The bacterial copper chaperone CopZ posed a mixed chemical problem: its helical face carried an exposed methionine and small side chains directly beside a run of acidic residues. A nanobody at this site had to accommodate both nonpolar surface and negative charge.

Target sequence: MAKQVFGVKGMHCSACVMTLEGLEDELAGVRSLKVSLHKQRAEIDYDENKISEDEIRRAFEREGYGLIRT

Starting nanobody: QLQLVESGGGLVQAGGSMRLSCAASGTIDNYMDGWHRQAPGKQRELVARIGFSGTNYDDSVKGRFTISRDNTKNTVYLQMNSLKVEDTAVYYCAARLLRYDEALGRRPFYWGQGTQVTVSS

Backbone model:
């Protein structure tokens, strides 16, 4: 299990937050995905045996957002 | 098109309870539902969301608010307990559909018109 905080690019509104947190339901291996609009960050708990950081980043990018290592 | 209609708002004293409803028109294949709120002069913020894998809440409402869904009525609820003056806002329901909309090139995101909640001390 990995728990990591990332920066998020392109996030401007509460609809963005709801969209990105919804990826928790789409990405097998992600246990928790919490997004803060104020902090411009995502806190992600995931099983690195099931999903990689790059797969998570690509999912953010498909929704139009950047996921940045901090 | 999907229409979302909020109801249940109004005036309530601090410490009181209120239940908001969000009825969706038509047949829907909802992926995620949420309640957002916007206090005067502030940015709209996500309060609670419900999806296939569960619910999530903003820290400011955790333990006081409960989101739930009745699929037989296509209705999402927000039960608000222990209300505080700072909960005063216009509350909006939102839905993001599972089905891809080829005309939009994305999965649609819909808003309701909003319902006012006013908490007096």
């Amino acid at each position: 299990m990995a728990k990591q905080v990332f920066g998020v690019k392109g996030m401007h509104c509460s609809a963005c937050v709801m969209t990105l947190e919804g990826l928790e339901d789409e990405l097998a291996g992600v246990r928790s995905l919490k997004v803060s609009l104020h902090k411009q960050r995502a806190e992600i708990d995931y099983d690195e045996n099931k999903i990689s950081e790059d797969e998570i980043r690509r999912a953010f990018e498909r929704e139009g957002y950047g996921l940045i290592r901090t | 098109q999907l229409q979302l209609v909020e109801s249940g708002g109004g005036l309530v004293q601090a410490g009181g309870s209120m239940r908001l409803s969000c009825a969706a028109s038509g047949t829907i294949d909802n992926y995620m539902d949420g309640w957002h709120r916007q206090a005067p002069g502030k940015q709209r913020e996500l309060v609670a969301r419900i999806g296939f894998s569960g619910t999530n809440y903003d820290d400011s409402v955790k333990g006081r608010f409960t989101i739930s869904r009745d699929n037989t009525k296509n209705t999402v609820y927000l039960q608000m307990n222990s209300l505080k003056v700072e909960d005063t806002a216009v509350y909006y329901c939102a839905a993001r559909l599972l089905r891809y909309d080829e005309a939009l090139g994305r999965r649609p995101f819909y808003w309701g018109q909003g319902t006012q909640v006013t908490v007096s001390s």

Structures and effects on binding all came from computation, and none was measured. Numbering was sequential along each chain, without an antibody scheme, and all substitutions were in the binder.

Against the starting design, the variant with G to L at position 34 lost heavily on predicted affinity. In CDR1, G34 had only grazed target M18, and the variant gave no reliable pose. Leucine may have crowded the methionine.

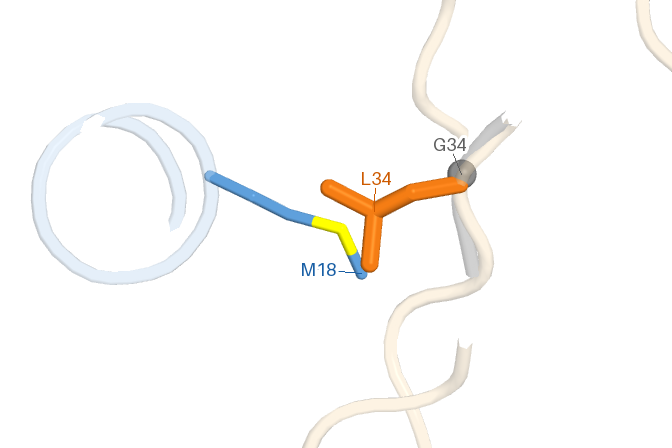
G to L at position 34, overlaid on the earlier pose near target M18, with the old residue gray, the new orange and the target blue. Throughout, dashed lines are the polar contacts of just the one model drawn; a bond that most other predictions lack is treated as absent in the text.

R to K at position 49 with R to D at position 107 seemed to diminish modelled affinity sharply. R49 in CDR2 had formed salt bridges with target E21 and E24, and R107 in CDR3 with target E26. No dependable pose emerged. Reversing a charge beside acids was a plausible cause, although the substitutions were not separated.

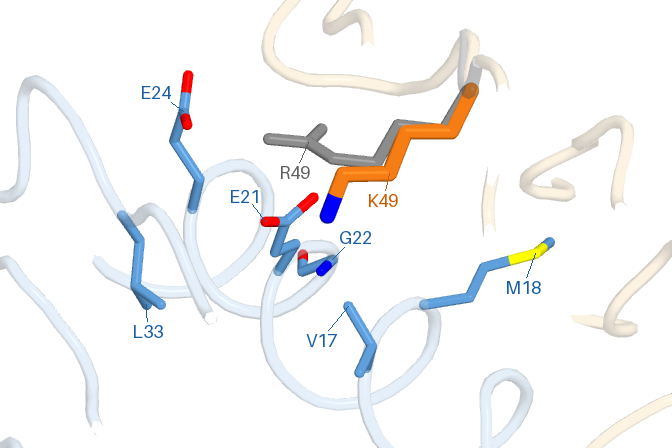
R to K at position 49, overlaid on the earlier pose near target E21 and E24.

With G to T at position 34, the binder was predicted to hold the target far less firmly. Its placement became uncertain, suggesting that even a small branched side chain was hard to accommodate beside target M18.

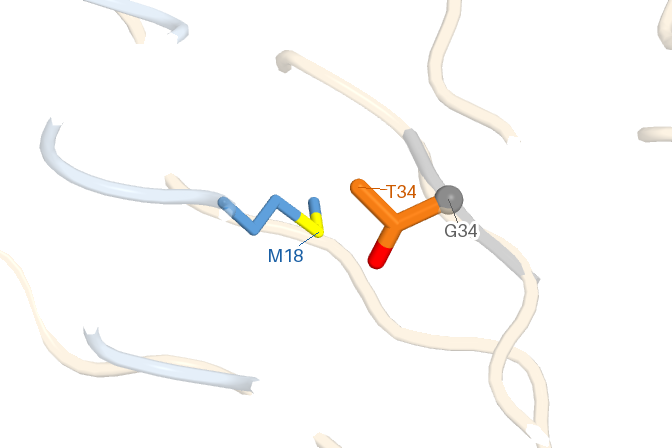
G to T at position 34, overlaid on the earlier pose near target M18.

The variant with Y to M at position 31 tied with the starting design on computed affinity and was not kept. Methionine rested against target E26, whereas the CDR1 tyrosine had lacked a steady contact, but this brought no evident benefit.

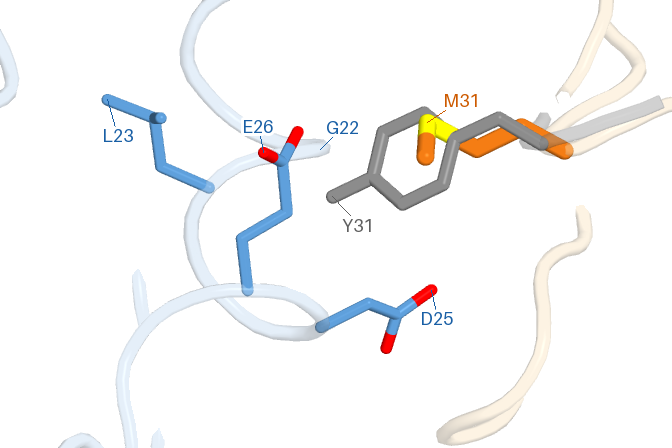
Y to M at position 31, with target G22, L23, D25 and E26.

Y to D at position 31 appeared to reduce predicted affinity greatly, leaving no trustworthy pose. Since methionine had been tolerated, repulsion from target D25 and E26 was a likelier explanation than loss of the ring.

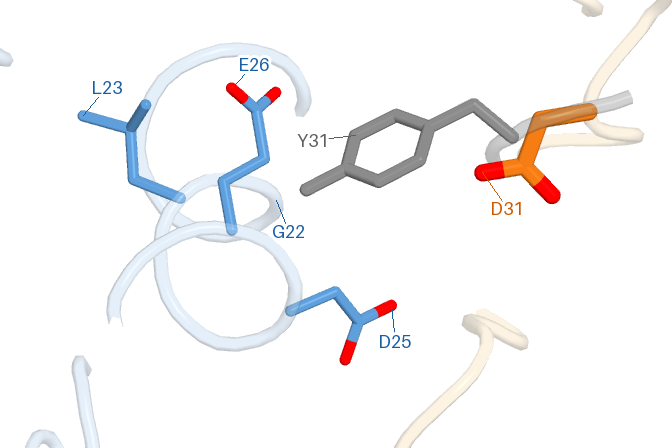
Y to D at position 31, overlaid on the earlier pose near target D25 and E26.

With F to N at position 52 and F to W at position 109, the modelled binder held the target less firmly. The backbone of F52 in CDR2 had hydrogen-bonded to target D25, while F109 in CDR3 had covered target A15 and M18. The variant could not be placed reliably, and neither substitution could be blamed alone.

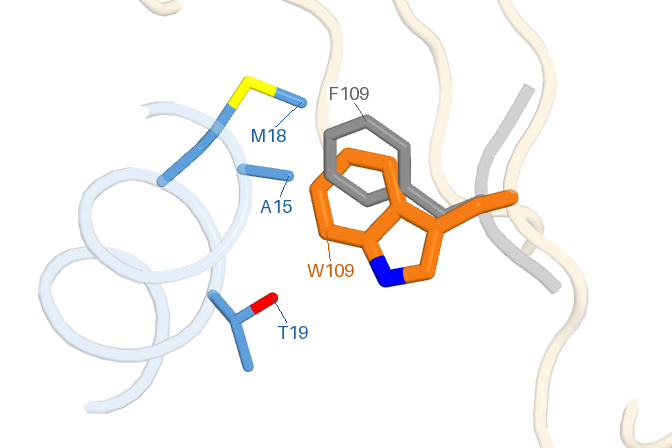
F to W at position 109, with target A15, M18 and T19.

Against the starting design, the variant with F to R at position 109 lost by a wide margin on expected affinity. No convincing pose remained. A charged side chain was probably a poor replacement for a ring lying on nonpolar target A15 and M18.

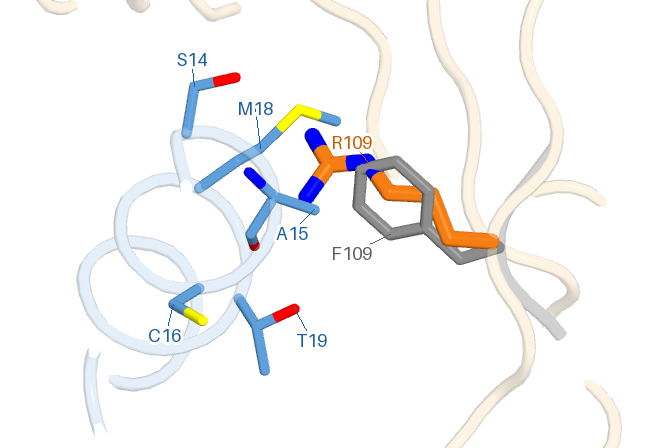
F to R at position 109, overlaid on the earlier pose near target A15 and M18.

S to K at position 53 seemed to enhance predicted affinity and was carried forward. The CDR2 serine had hydrogen-bonded to target E24 and D25, whereas lysine lay against D25. Positive charge near these acids may have outweighed the lost bonds, although no salt bridge appeared.

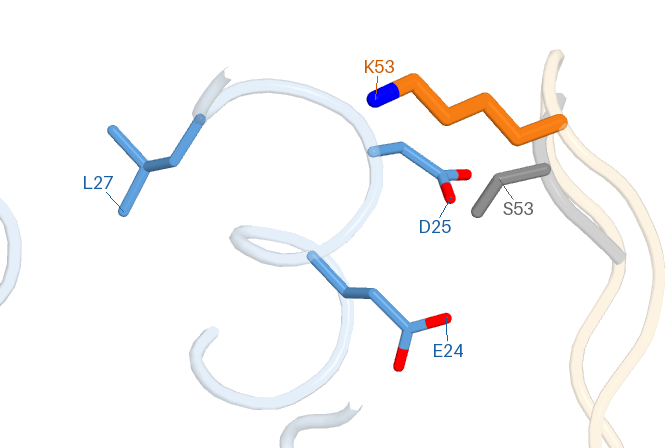
S to K at position 53, with target E24, D25 and L27.

With G to S at position 51 and L to I at position 98, the binder was computed to hold the target about as firmly as the best design so far, and neither was kept. Serine turned a glancing contact with target D25 into a hydrogen bond, but binder F52 lost its backbone bond to the same residue, so one bond may simply have replaced another. In CDR3, L98 had brushed target E26, while isoleucine made no lasting contact.

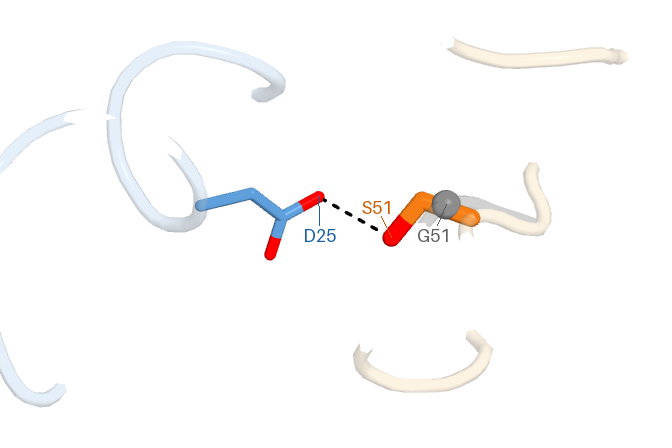
G to S at position 51, with target D25.

Against the best design so far, the variant with M to I at position 32 and R to L at position 96 won on predicted affinity, and both substitutions were retained. I32 in CDR1 kept the contacts with target M18 and G22 and added D25. L96 in CDR3 stayed against target T19 but gave up the arginine's salt bridges to E26 and E63. Better nonpolar fit may have compensated, but the gain belonged to the pair.

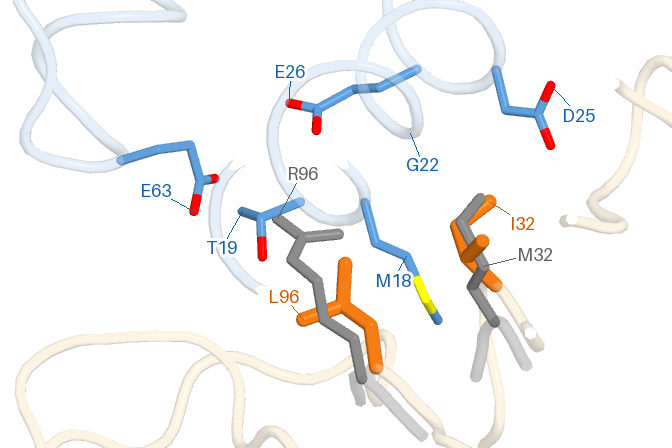
M to I at position 32 and R to L at position 96, with target M18, T19, G22, D25, E26 and E63.

D to M at position 33 appeared to raise modelled affinity and was also carried forward. Both residues only skimmed target M18, so direct contact did not explain the gain. Elsewhere, binder L96 reached target M18, binder L98 settled against target D25, and the backbone of binder Y100 bonded to target E26, while binder Y31 lost its contacts with target G22, D25 and E26. The substitution may have acted indirectly, shifting contact from CDR1 to CDR3 or removing a negative charge near an acidic surface.

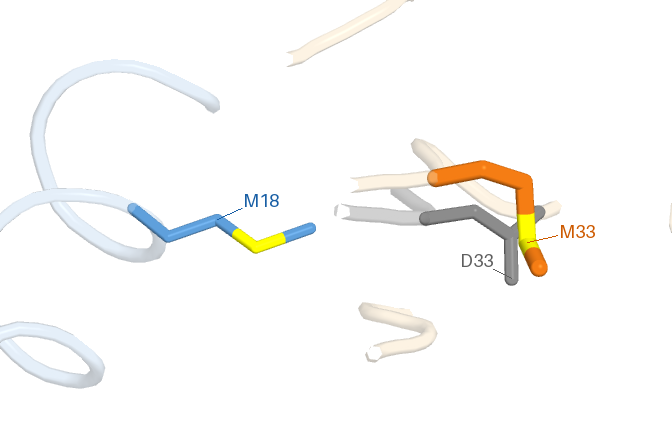
D to M at position 33, with target M18.

With I to F at position 32 and N to R at position 56, the binder was expected to hold the target about as firmly as before, and the pair was set aside. Isoleucine had by then touched target G22 and D25, and phenylalanine added M18 and E21. In CDR2, R56 formed a salt bridge with target E21 and leaned on K34, both of which asparagine had hardly reached. These additions may have been offset as binder R49 and F52 lost their packing against target E21 and D25, respectively.

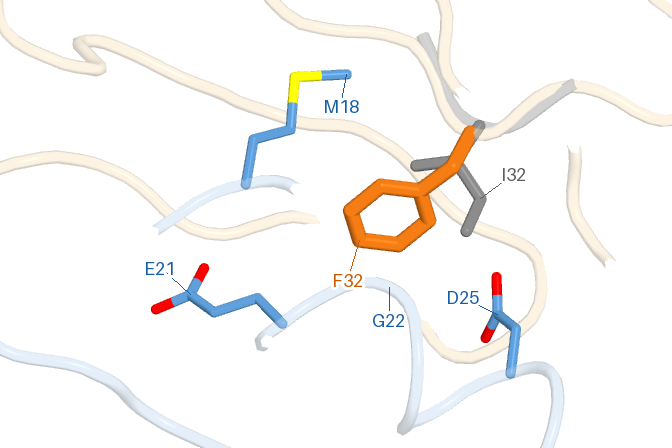
I to F at position 32, with target M18, E21, G22 and D25.

The variant with R to W at position 107 and F to R at position 109 lost to the best design so far on computed affinity. Tryptophan lay against target A15, replacing salt bridges to target E26 and E63 and a like-charge approach to R62. R109 made no stable contact where phenylalanine had covered target A15 and M18, and binder Y100 lost its bond to target E26. New contacts from binder N56 and D59 evidently did not compensate. The result agreed with the earlier arginine at position 109, but the share due to position 107 remained unknown.

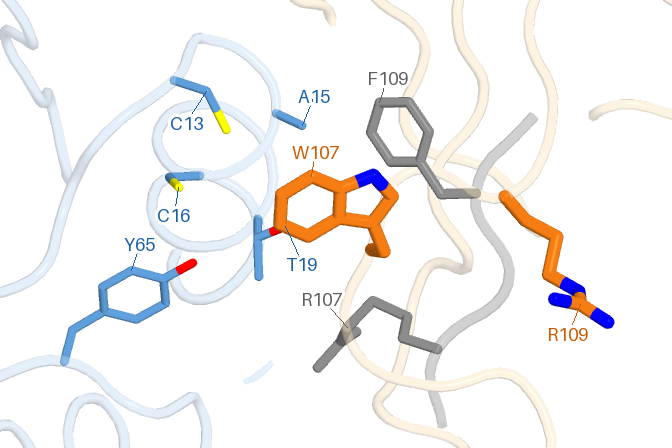
R to W at position 107 and F to R at position 109, with the old binder overlaid on the new pose near target C13, A15, C16, T19 and Y65.

N to D at position 56 seemed to leave predicted affinity intact and was not adopted. Where asparagine had made only marginal contact, aspartate rested against target K34 and formed a salt bridge with it, but also sat close to the negative charge of target E21. Attraction and repulsion may have cancelled.

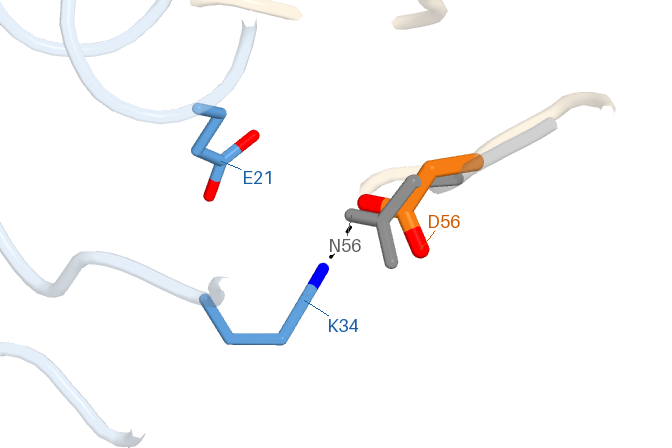
N to D at position 56, with target E21 and K34.

With A to M at position 94, the modelled binder held the target about equally firmly, so alanine stayed. The longer CDR3 side chain kept the contact with target M18 and extended to A15, but binder F109 no longer lay on M18. Methionine probably took over surface that was already covered.

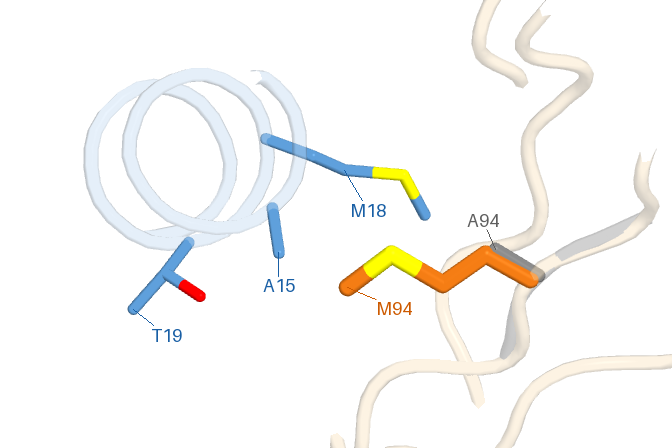
A to M at position 94, with target A15, M18 and T19.

Against the best design so far, the variant with G to F at position 34 lost on expected affinity. The ring pressed against target M18, which glycine had scarcely touched, and binder K53, Y57 and R107 gained hydrogen bonds elsewhere. These contacts did not account for the loss. Taken with the leucine and threonine variants, it suggested that a side chain here disturbed the fit around M18 or the nanobody's own packing.

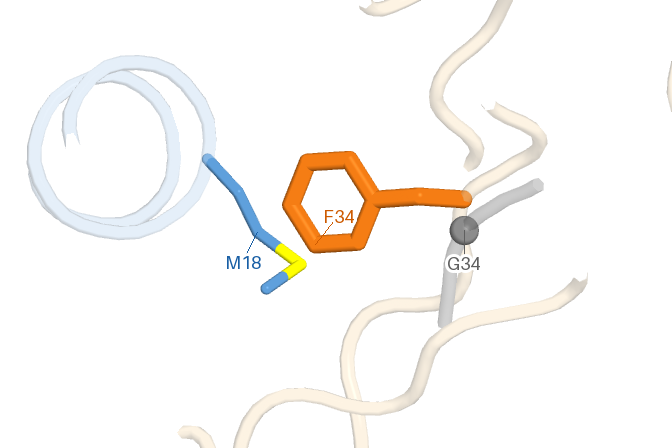
G to F at position 34, with target M18.

Y to W at position 100 appeared to leave computed affinity essentially unchanged, and tyrosine was kept. Both CDR3 residues lay against target R62 and E63 and bonded to E26 through the backbone, so the larger ring apparently had little to add. New hydrogen bonds from binder R107 to the backbone of target T19 and G22 brought no clear advantage.

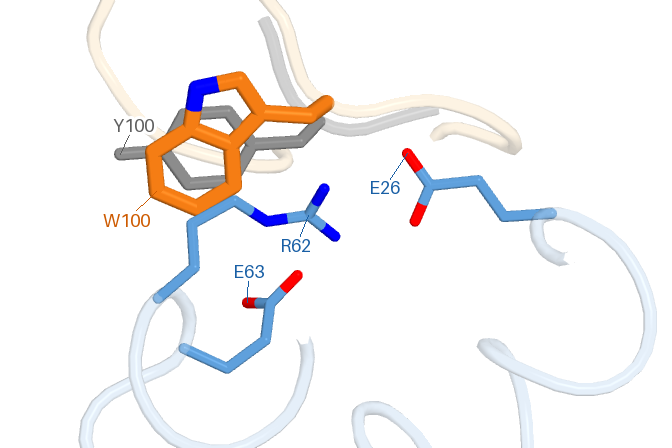
Y to W at position 100, with target E26, R62 and E63.

The best design overall combined M to I at position 32, D to M at position 33, S to K at position 53 and R to L at position 96. Its predicted affinity was far better than that of the starting design, and its interface was modelled with confidence.

Final nanobody: QLQLVESGGGLVQAGGSMRLSCAASGTIDNYIMGWHRQAPGKQRELVARIGFKGTNYDDSVKGRFTISRDNTKNTVYLQMNSLKVEDTAVYYCAALLLRYDEALGRRPFYWGQGTQVTVSS

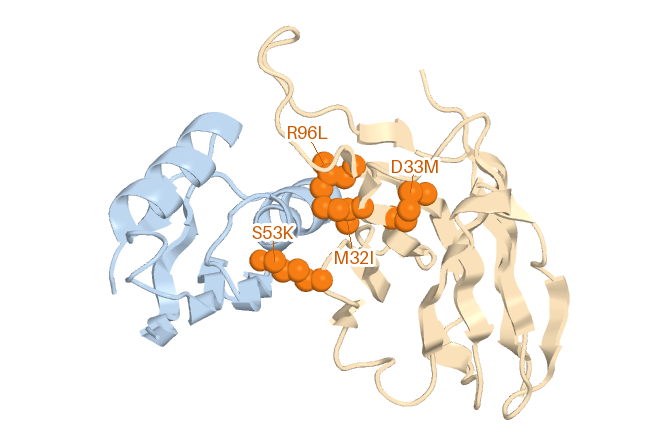
The whole final complex, with the target pale blue, the binder pale orange and the side chains that differ from the start as orange spheres.

The predictions favored a binder that covered target A15, M18 and T19 with nonpolar side chains, supplied by L46, A94, L96, F109 and W111, while framework H36 and Q43 hydrogen-bonded to target S14 and H12. Along the acidic stretch they favored positive charge, with binder R49 bridging target E21 and E24, binder K53 beside E24 and D25, and binder R107 bridging E26 and E63. Not every salt bridge was needed, since leucine at position 96 was preferred when paired with isoleucine at 32. Methionine was preferred to aspartate at position 33, and either tyrosine or tryptophan served at 100, while extra contacts from positions 31, 51, 56 and 94 brought no clear gain. The predictions argued against replacing glycine at position 34, placing arginine at 109, and bringing an acid toward target D25 and E26 from position 31 or, less certainly, 107.